# Tuning a minibinder against a Streptomyces barrel domain

An arginine flanked by a lysine and a second arginine makes a strikingly positive stretch of strand on our target, an allene oxide cyclase barrel-like domain-containing protein from Streptomyces. The binder, 93 residues long, lays its own opening strand alongside this stretch and brings helices against the surrounding surface.

Target sequence (possibly one domain of the protein): MQQLTRFPVTTGSVSQGDQVVVRSVLTDEAGNTVGETHGTCTTTRGIIQPGDEEAEQCLVTYTLPGGQITVQGMYFNYLDQGPFDNAITGGTGEYKKARGWVHSDTIRTTPPVKRRFTIHLV

Starting binder: ITLEEEQNYDDYVKGMSVDEAVGFALNDIMLAERNIRAKSLRIAASALLRAEMVLDIKRRLSDGKDEERFERAKARLEEVKRELERAIEEARQ

A model of the two together, with the target as the first chain:
């Protein structure tokens, strides 16, 4: 389950400054609920000419049984048929010394689209 | 730690008008064409997937209205999907 709200700067366009607020339920590979993401994304590269690719920067917090992990980086929406990484910026509880990256990959491209996050702690 | 999420594109699309959704999808179709020419076939495939999902969701939410507009966009999408399929086959040879 995911809740998502868009706040466009200009109605009818994808513009620099657009905001998205998102909350998602996270599961393990067996489908058991284990936590949530809470995040915001801001469009930094808007569409100026037809066929341009947008880009957004996201701040995401993973709320897990042992604490929180915070992550930041660029997100290319579901144009990321290939994987991408975002930096772990901190954590709380069991993750208070968290350092590393989160690898994101789309593992089902038909609706409902499924994304896998692999948290790499160093 | 491995975690999974399912995405809800209905919320993303319901905030758009039909004009906005079709325009967004057509932009993705054009992005796909650019990336086919540039041999960035994974990006092209992703753009077509997003265009298709936006069109399908908005068409469903529009309850039979604006069908001509959706049919035109769908025809364009299918044309570019065939172009992508040819490009993928050529890349394997």
């Amino acid at each position: 389950m995911q809740q998502l709200t868009r706040f466009p700067v200009t109605t009818g366009s994808v513009s620099q400054g657009d905001q998205v607020v998102v909350r998602s339920v996270l599961t393990d590979e067996a489908g058991n609920t284990v936590g949530e993401t809470h995040g915001t994304c801001t469009t930094t590269r808007g569409i100026i000419q037809p066929g341009d690719e947008e880009a957004e920067q996201c701040l995401v917090t993973y709320t897990l049984p042992g604490g929180q992990i915070t992550v930041q980086g660029m997100y290319f929406n579901y144009l990321d048929q290939g994987p991408f990484d975002n930096a772990i910026t901190g954590g709380t509880g069991e993750y208070k010394k968290a350092r590393g990256w989160v690898h994101s990959d789309t593992i089902r491209t038909t609706p409902p689209v499924k994304r896998r996050f692999t948290i790499h702690l160093v | 730690i491995t975690l999974e999420e399912e995405q809800n594109y209905d919320d993303y699309v319901k905030g758009m008008s039909v004009d906005e959704a079709v325009g967004f999808a057509l932009n993705d179709i054009m992005l796909a064409e650019r990336n086919i020419r540039a041999k960035s076939l994974r990006i092209a495939a992703s753009a077509l997937l997003r265009a298709e999902m936006v069109l399908d969701i908005k068409r469903r939410l529009s309850d039979g209205k604006d069908e001509e507009r959706f049919e035109r966009a769908k025809a364009r999408l299918e044309e570019v999907k065939r172009e992508l399929e040819r490009a993928i086959e050529e890349a394997r040879q």

Every structure and every change in binding here is a prediction, not a measurement. All mutations are in the binder, and each mutant is compared with the reference, the best design so far.

## 1. Gly15 to Gln

Problem: If we swap Gly15 to Gln, does the binder hold onto the target any differently?

Solution: Yes, it is predicted to hold on better. The loop glycine has no side chain and no lasting contact. Glutamine lies against target Thr5 and Arg6 and hydrogen-bonds to the backbone of target Leu4 and Arg6. Its amide probably helps by satisfying exposed backbone groups on that strand. This mutant becomes the reference.

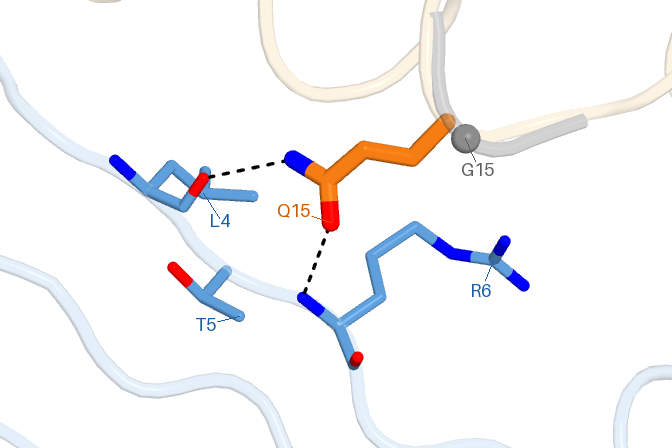
Gly15 to Gln beside target Leu4, Thr5 and Arg6, with the old residue gray, the new one orange and the target's residues blue. Only one of the repeated predictions is pictured each time, with dashes for its possible hydrogen bonds; some don't hold up in repeat predictions, and the text doesn't count them.

## 2. Glu5 to Met and Arg50 to Lys

Problem: What would you expect from Glu5 to Met together with Arg50 to Lys?

Solution: Expect roughly unchanged binding. Met5 gives up glutamate's hydrogen bonds to target Ser24 and Thr37, but keeps the backbone pairing with target Arg115 and still rests on target Phe117. Lys50 preserves the salt bridge to target Glu54. Both seem to cover the main jobs of the old residues. The reference stays.

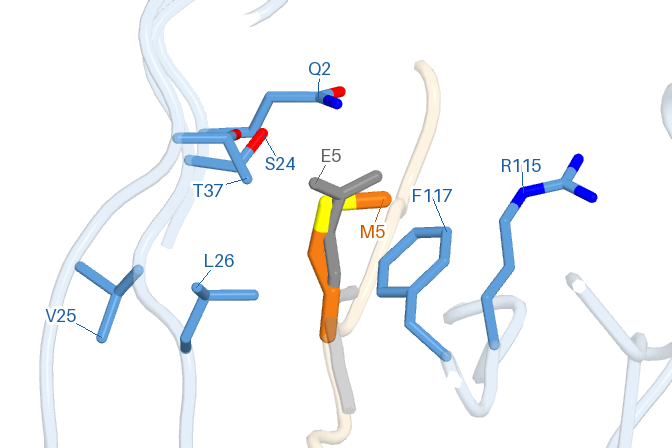
Glu5 to Met near target Ser24, Thr37, Arg115 and Phe117.

## 3. Ile1 to Asp

Problem: Hypothetically, would Ile1 to Asp make the binder worse or better?

Solution: Neither, by the prediction. At the tip of the binder's strand, aspartate loses isoleucine's contact with target Tyr95 and Ile119 but keeps the backbone hydrogen bond to the latter. That bond, which needs no particular side chain, may be enough here. The reference is unchanged.

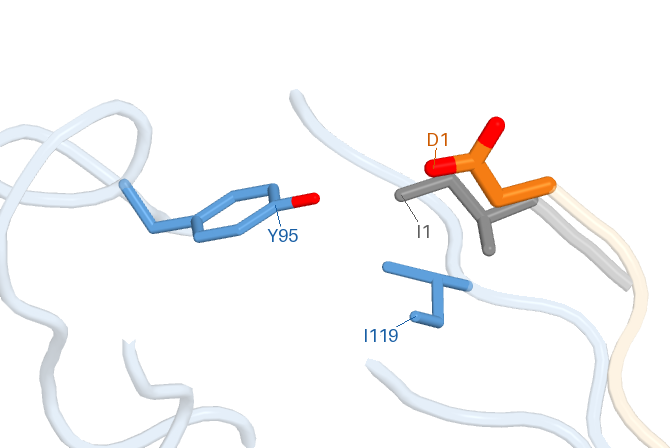
Ile1 to Asp beside target Tyr95 and Ile119.

## 4. Asn8 to Thr and Arg34 to Tyr

Problem: Tighter or looser binding after Asn8 to Thr and Arg34 to Tyr?

Solution: Tighter, in the model. Asn8 hydrogen-bonds to target Gln2, while Arg34 hydrogen-bonds to the backbone of target Pro50 and forms a salt bridge with target Asp52. Their replacements only graze the target. Nearby, binder Glu6, Gln7 and Tyr9 gain contacts, but the same gains bring no benefit in mutant 2, so the contacts leave this result unexplained. Both mutations carry forward.

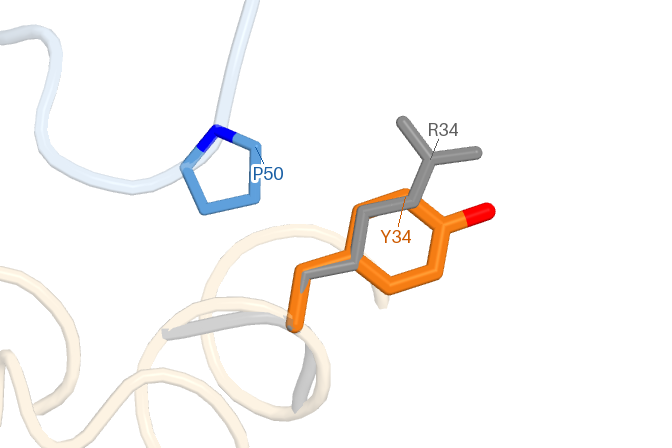
Arg34 to Tyr near target Pro50, with the old binder laid onto the new pose.

## 5. Tyr9 to Asp and Phe24 to Asn

Problem: Is binding impaired by Tyr9 to Asp plus Phe24 to Asn?

Solution: Yes, severely, says the prediction, which finds no reliable bound arrangement. In the reference, Tyr9 rests on target Leu79 and Val113 and hydrogen-bonds to target Arg115, while Phe24 covers the target loop from Gly12 to Val14. Small polar side chains probably cannot replace this aromatic surface, though we cannot tell which loss matters more. We drop the pair.

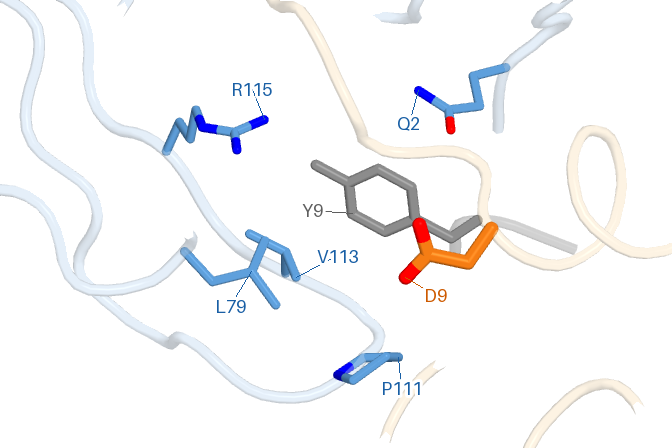
Tyr9 to Asp near target Leu79, Val113 and Arg115, with the mutant laid onto the earlier design's pose.

## 6. Thr2 to Tyr and Gln15 to Val

Problem: With Thr2 to Tyr and Gln15 to Val, does the binder's grip change?

Solution: Yes, it is predicted to lose much of its hold. Thr2 touches target Glu29 and Arg116, whereas tyrosine keeps only the glutamate. Val15 sits against target Leu4 and Arg6, but its hydrocarbon side chain cannot make glutamine's hydrogen bonds to their backbone. Undoing the gain of mutant 1 is a plausible cost, and Tyr2 may contribute too. Neither is kept.

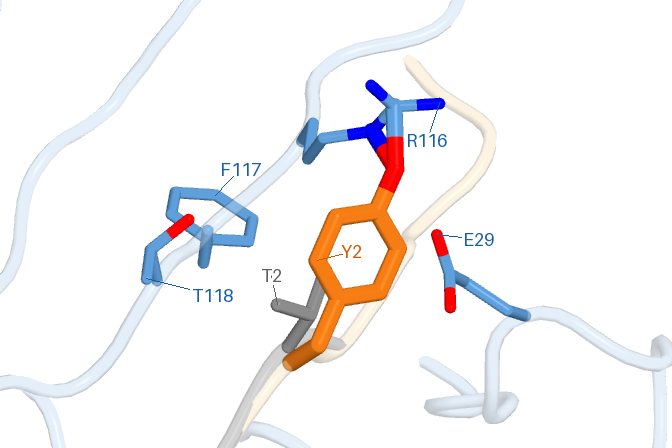
Thr2 to Tyr near target Glu29 and Arg116.

## 7. Arg42 to Lys and Glu83 to Lys

Problem: What should we expect if Arg42 to Lys and Glu83 to Lys are applied together?

Solution: Expect about the same binding. Lys42 loses arginine's salt bridge to target Glu53 and only brushes target Asp80. Binder position 83 makes no lasting contact with either charge. The salt bridge appears dispensable, as solvent-exposed ones often are. The reference stands.

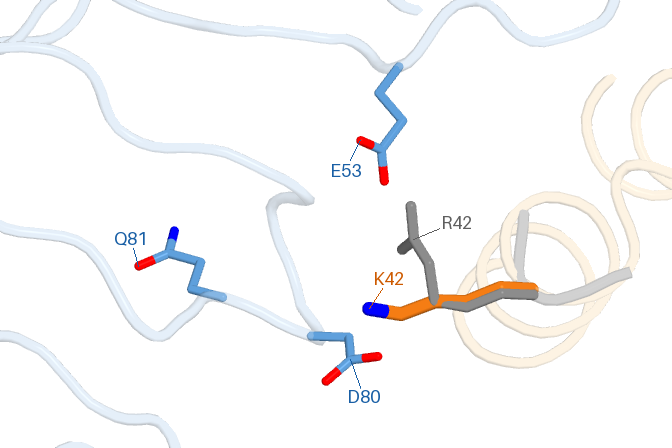
Arg42 to Lys near target Glu53, Asp80 and Gln81.

## 8. Glu5 to Ile and Tyr12 to Asp

Problem: Would Glu5 to Ile with Tyr12 to Asp make for a worse binder or a better one?

Solution: Far worse, as modelled, with no dependable placement on the target. In the reference, Glu5 lies against target Ser24 and Phe117, and Tyr12 covers target Leu4 and Arg6, hydrogen-bonding to the arginine. Position 5 tolerates methionine in mutant 2, so suspicion falls on the lost ring, although branched isoleucine may fit less well than a flexible chain. Both are discarded.

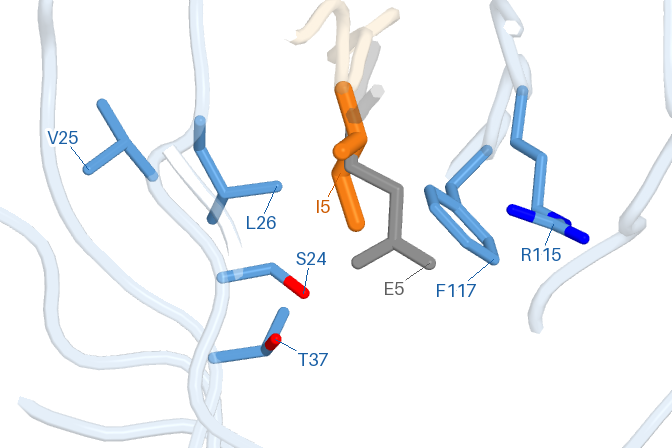
Glu5 to Ile near target Ser24, Arg115 and Phe117.

## 9. Gly23 to Ile

Problem: Tighter or looser after Gly23 to Ile?

Solution: Neither, really, in the prediction. Both residues merely skim target Gly12, although binder Asn27 gains a hydrogen bond to that glycine's backbone. There seems to be room on this helix for bulk, but little for it to grip. We keep the reference.

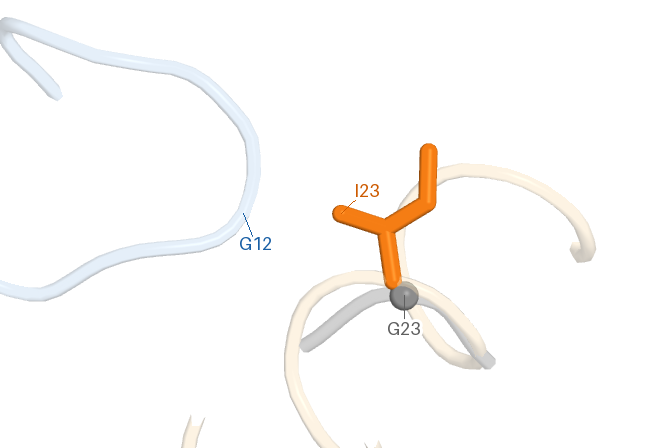
Gly23 to Ile beside target Gly12.

## 10. Thr2 to Leu and Glu20 to Phe

Problem: Do Thr2 to Leu and Glu20 to Phe impair binding?

Solution: Yes, predicted binding drops sharply, and no convincing complex forms. In the reference, Thr2 meets target Glu29 and Arg116, and Glu20 meets target Thr11. Larger, oily side chains may suit these polar surroundings poorly. This fits the Tyr2 mutant too, but neither tests position 2 alone. The pair is dropped.

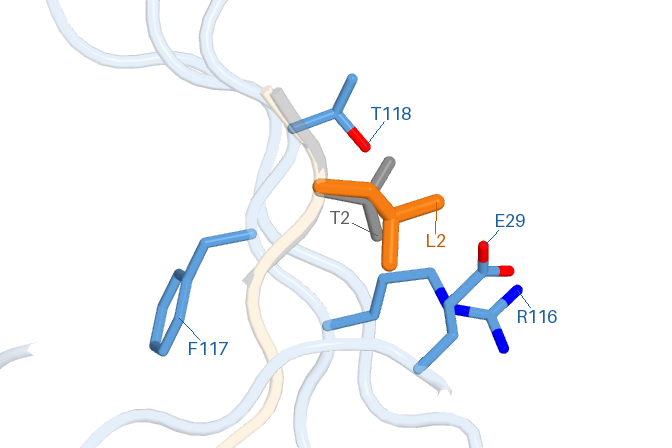
Thr2 to Leu near target Glu29 and Arg116.

## 11. Ile1 to Gln

Problem: If we swap Ile1 to Gln, does the binder hold on any differently?

Solution: Not really; its computed hold is as before. Like aspartate, glutamine gives up side-chain contact with target Tyr95 and Ile119 while the backbone stays paired. Isoleucine's packing seems to add little at this strand end. The reference stays.

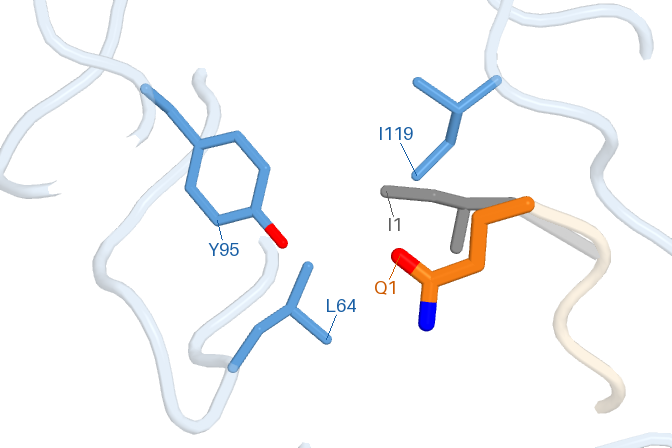
Ile1 to Gln near target Leu64, Tyr95 and Ile119.

## 12. Glu4 to Asp and Tyr12 to His

Problem: What would you expect from Glu4 to Asp combined with Tyr12 to His?

Solution: Expect much weaker binding. Glu4 forms salt bridges with target Lys114 and Arg116, while aspartate, one carbon shorter, bridges only to the arginine. His12 still touches target Leu4 and Arg6 but lacks tyrosine's hydrogen bond to Arg6. Both swaps look conservative, yet both shorten the side chain, and lost reach at either position could be responsible. Neither carries forward.

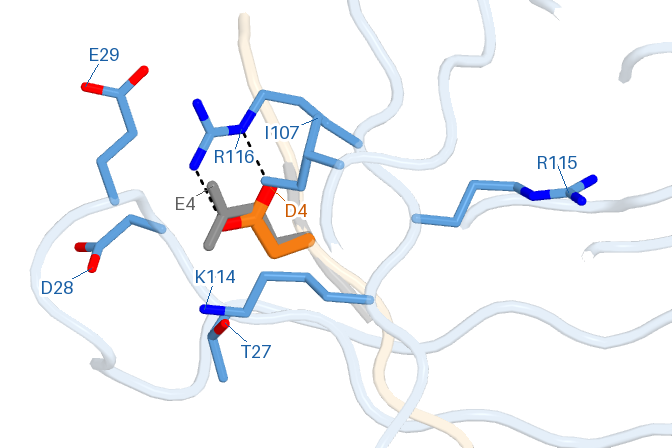
Glu4 to Asp near target Thr27, Lys114 and Arg116.

## 13. Ser40 to Thr

Problem: Hypothetically, is the binder worse or better with Ser40 to Thr?

Solution: Neither better nor worse, as computed. The loop serine hardly reaches target Gly51, and threonine makes no lasting contact. Binder Asn35 simply shifts its hydrogen bond from the backbone of target Gly51 to that of Pro50. An extra methyl group probably offers too little to matter. The reference is unchanged.

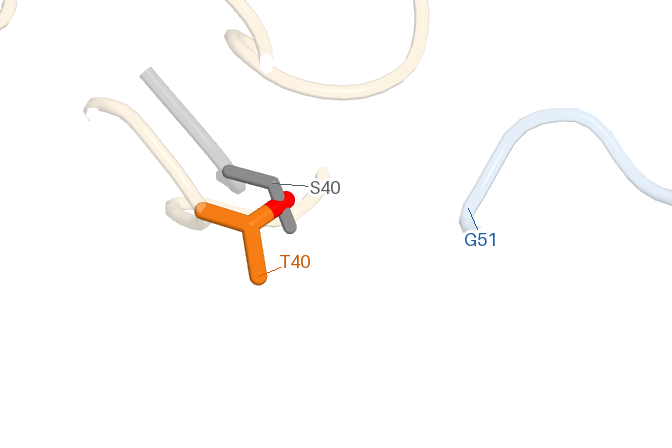
Ser40 to Thr near target Gly51.

## 14. Gln7 to Phe and Ser40 to Phe

Problem: Tighter or looser binding after Gln7 to Phe and Ser40 to Phe?

Solution: Tighter, by the prediction. Phe7 trades glutamine's hydrogen bond to target Arg115 for packing against target Arg115 and Val113, while keeping the strand pairing and the contact with target Gln2. Phe40 settles onto target Pro50 and Gly51, which the small residues scarcely reach. Flat rings suit both arginine and proline-glycine surfaces, so either could supply the gain. This mutant becomes the reference.

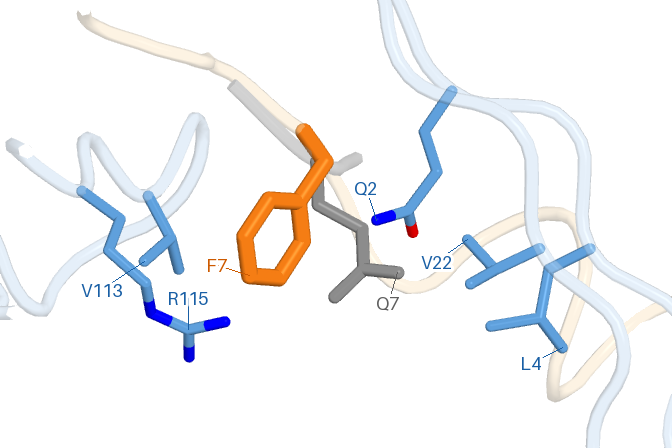
Gln7 to Phe among target Gln2, Val113 and Arg115.

## 15. Ile1 to Met and Arg42 to Lys

Problem: Is binding impaired by Ile1 to Met with Arg42 to Lys?

Solution: Not at all; predicted binding is enhanced. Binder Met1 keeps isoleucine's contacts with target Tyr95 and Ile119 and also reaches target Leu64. Lys42 gives up salt bridges to target Glu53 and Asp80. Since Lys42 brings no gain in mutant 7, methionine's deeper reach into a hydrophobic patch is the likelier cause, though it is never tested alone. Both carry forward.

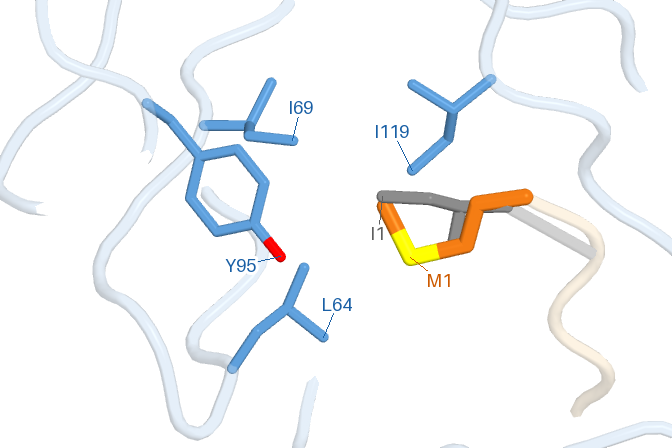
Ile1 to Met near target Leu64, Ile69, Tyr95 and Ile119.

## 16. Leu31 to Lys

Problem: If we swap Leu31 to Lys, does the hold on the target change?

Solution: Not really; the modelled hold is about the same. Both side chains lean on target Ile47, with lysine's hydrocarbon stem presumably standing in for leucine. The reference stays.

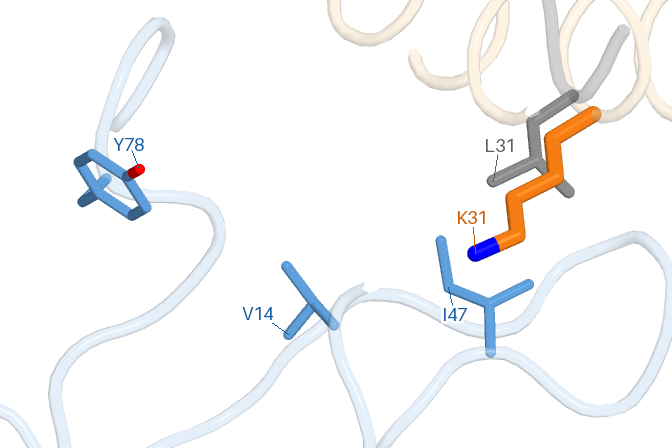
Leu31 to Lys near target Val14, Ile47 and Tyr78.

## What this target wants

The best design is mutant 15, which carries Ile1 to Met, Gln7 to Phe, Asn8 to Thr, Gly15 to Gln, Arg34 to Tyr, Ser40 to Phe and Arg42 to Lys. It is predicted to bind far better than the start, with a confidently modelled interface.

Final binder: MTLEEEFTYDDYVKQMSVDEAVGFALNDIMLAEYNIRAKFLKIAASALLRAEMVLDIKRRLSDGKDEERFERAKARLEEVKRELERAIEEARQ

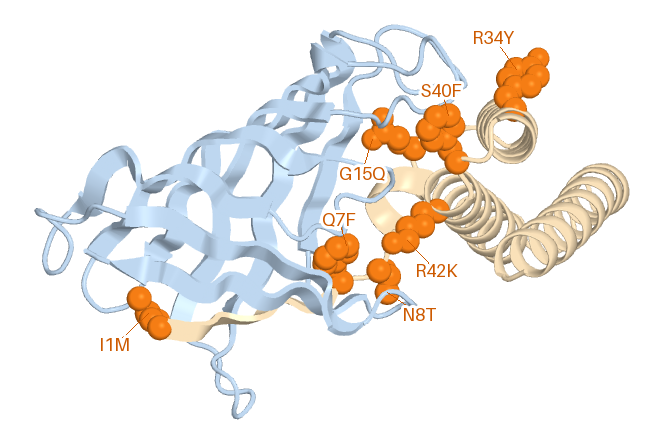
The final complex, with the target pale blue, the binder pale orange and the side chains that differ from the start as orange spheres.

The predictions favor a binder whose first seven residues pair with the target strand from Val113 to Ile119. Along the binder's strand, they favor a long hydrophobic residue at position 1, a small polar one at 2, a glutamate at 4 that reaches target Lys114 and Arg116, and a ring at 7 against target Arg115.

Beyond the strand, the favored binder has aromatics at 9, 12, 24 and 40, covering target Val113, Arg6, Val14 and Pro50 respectively. Gln15 supplies an amide for the backbone around target Arg6, the only gain traced to a single mutation. Position 50 stays positive opposite target Glu54, while 23, 31 and 42 appear forgiving.

The computed losses all come from paired mutations, so the warnings are tentative: avoid shrinking the aromatics at 9, 12 and 24, shortening Glu4, removing the amide at 15, or putting bulky hydrophobic residues at 2 and 20.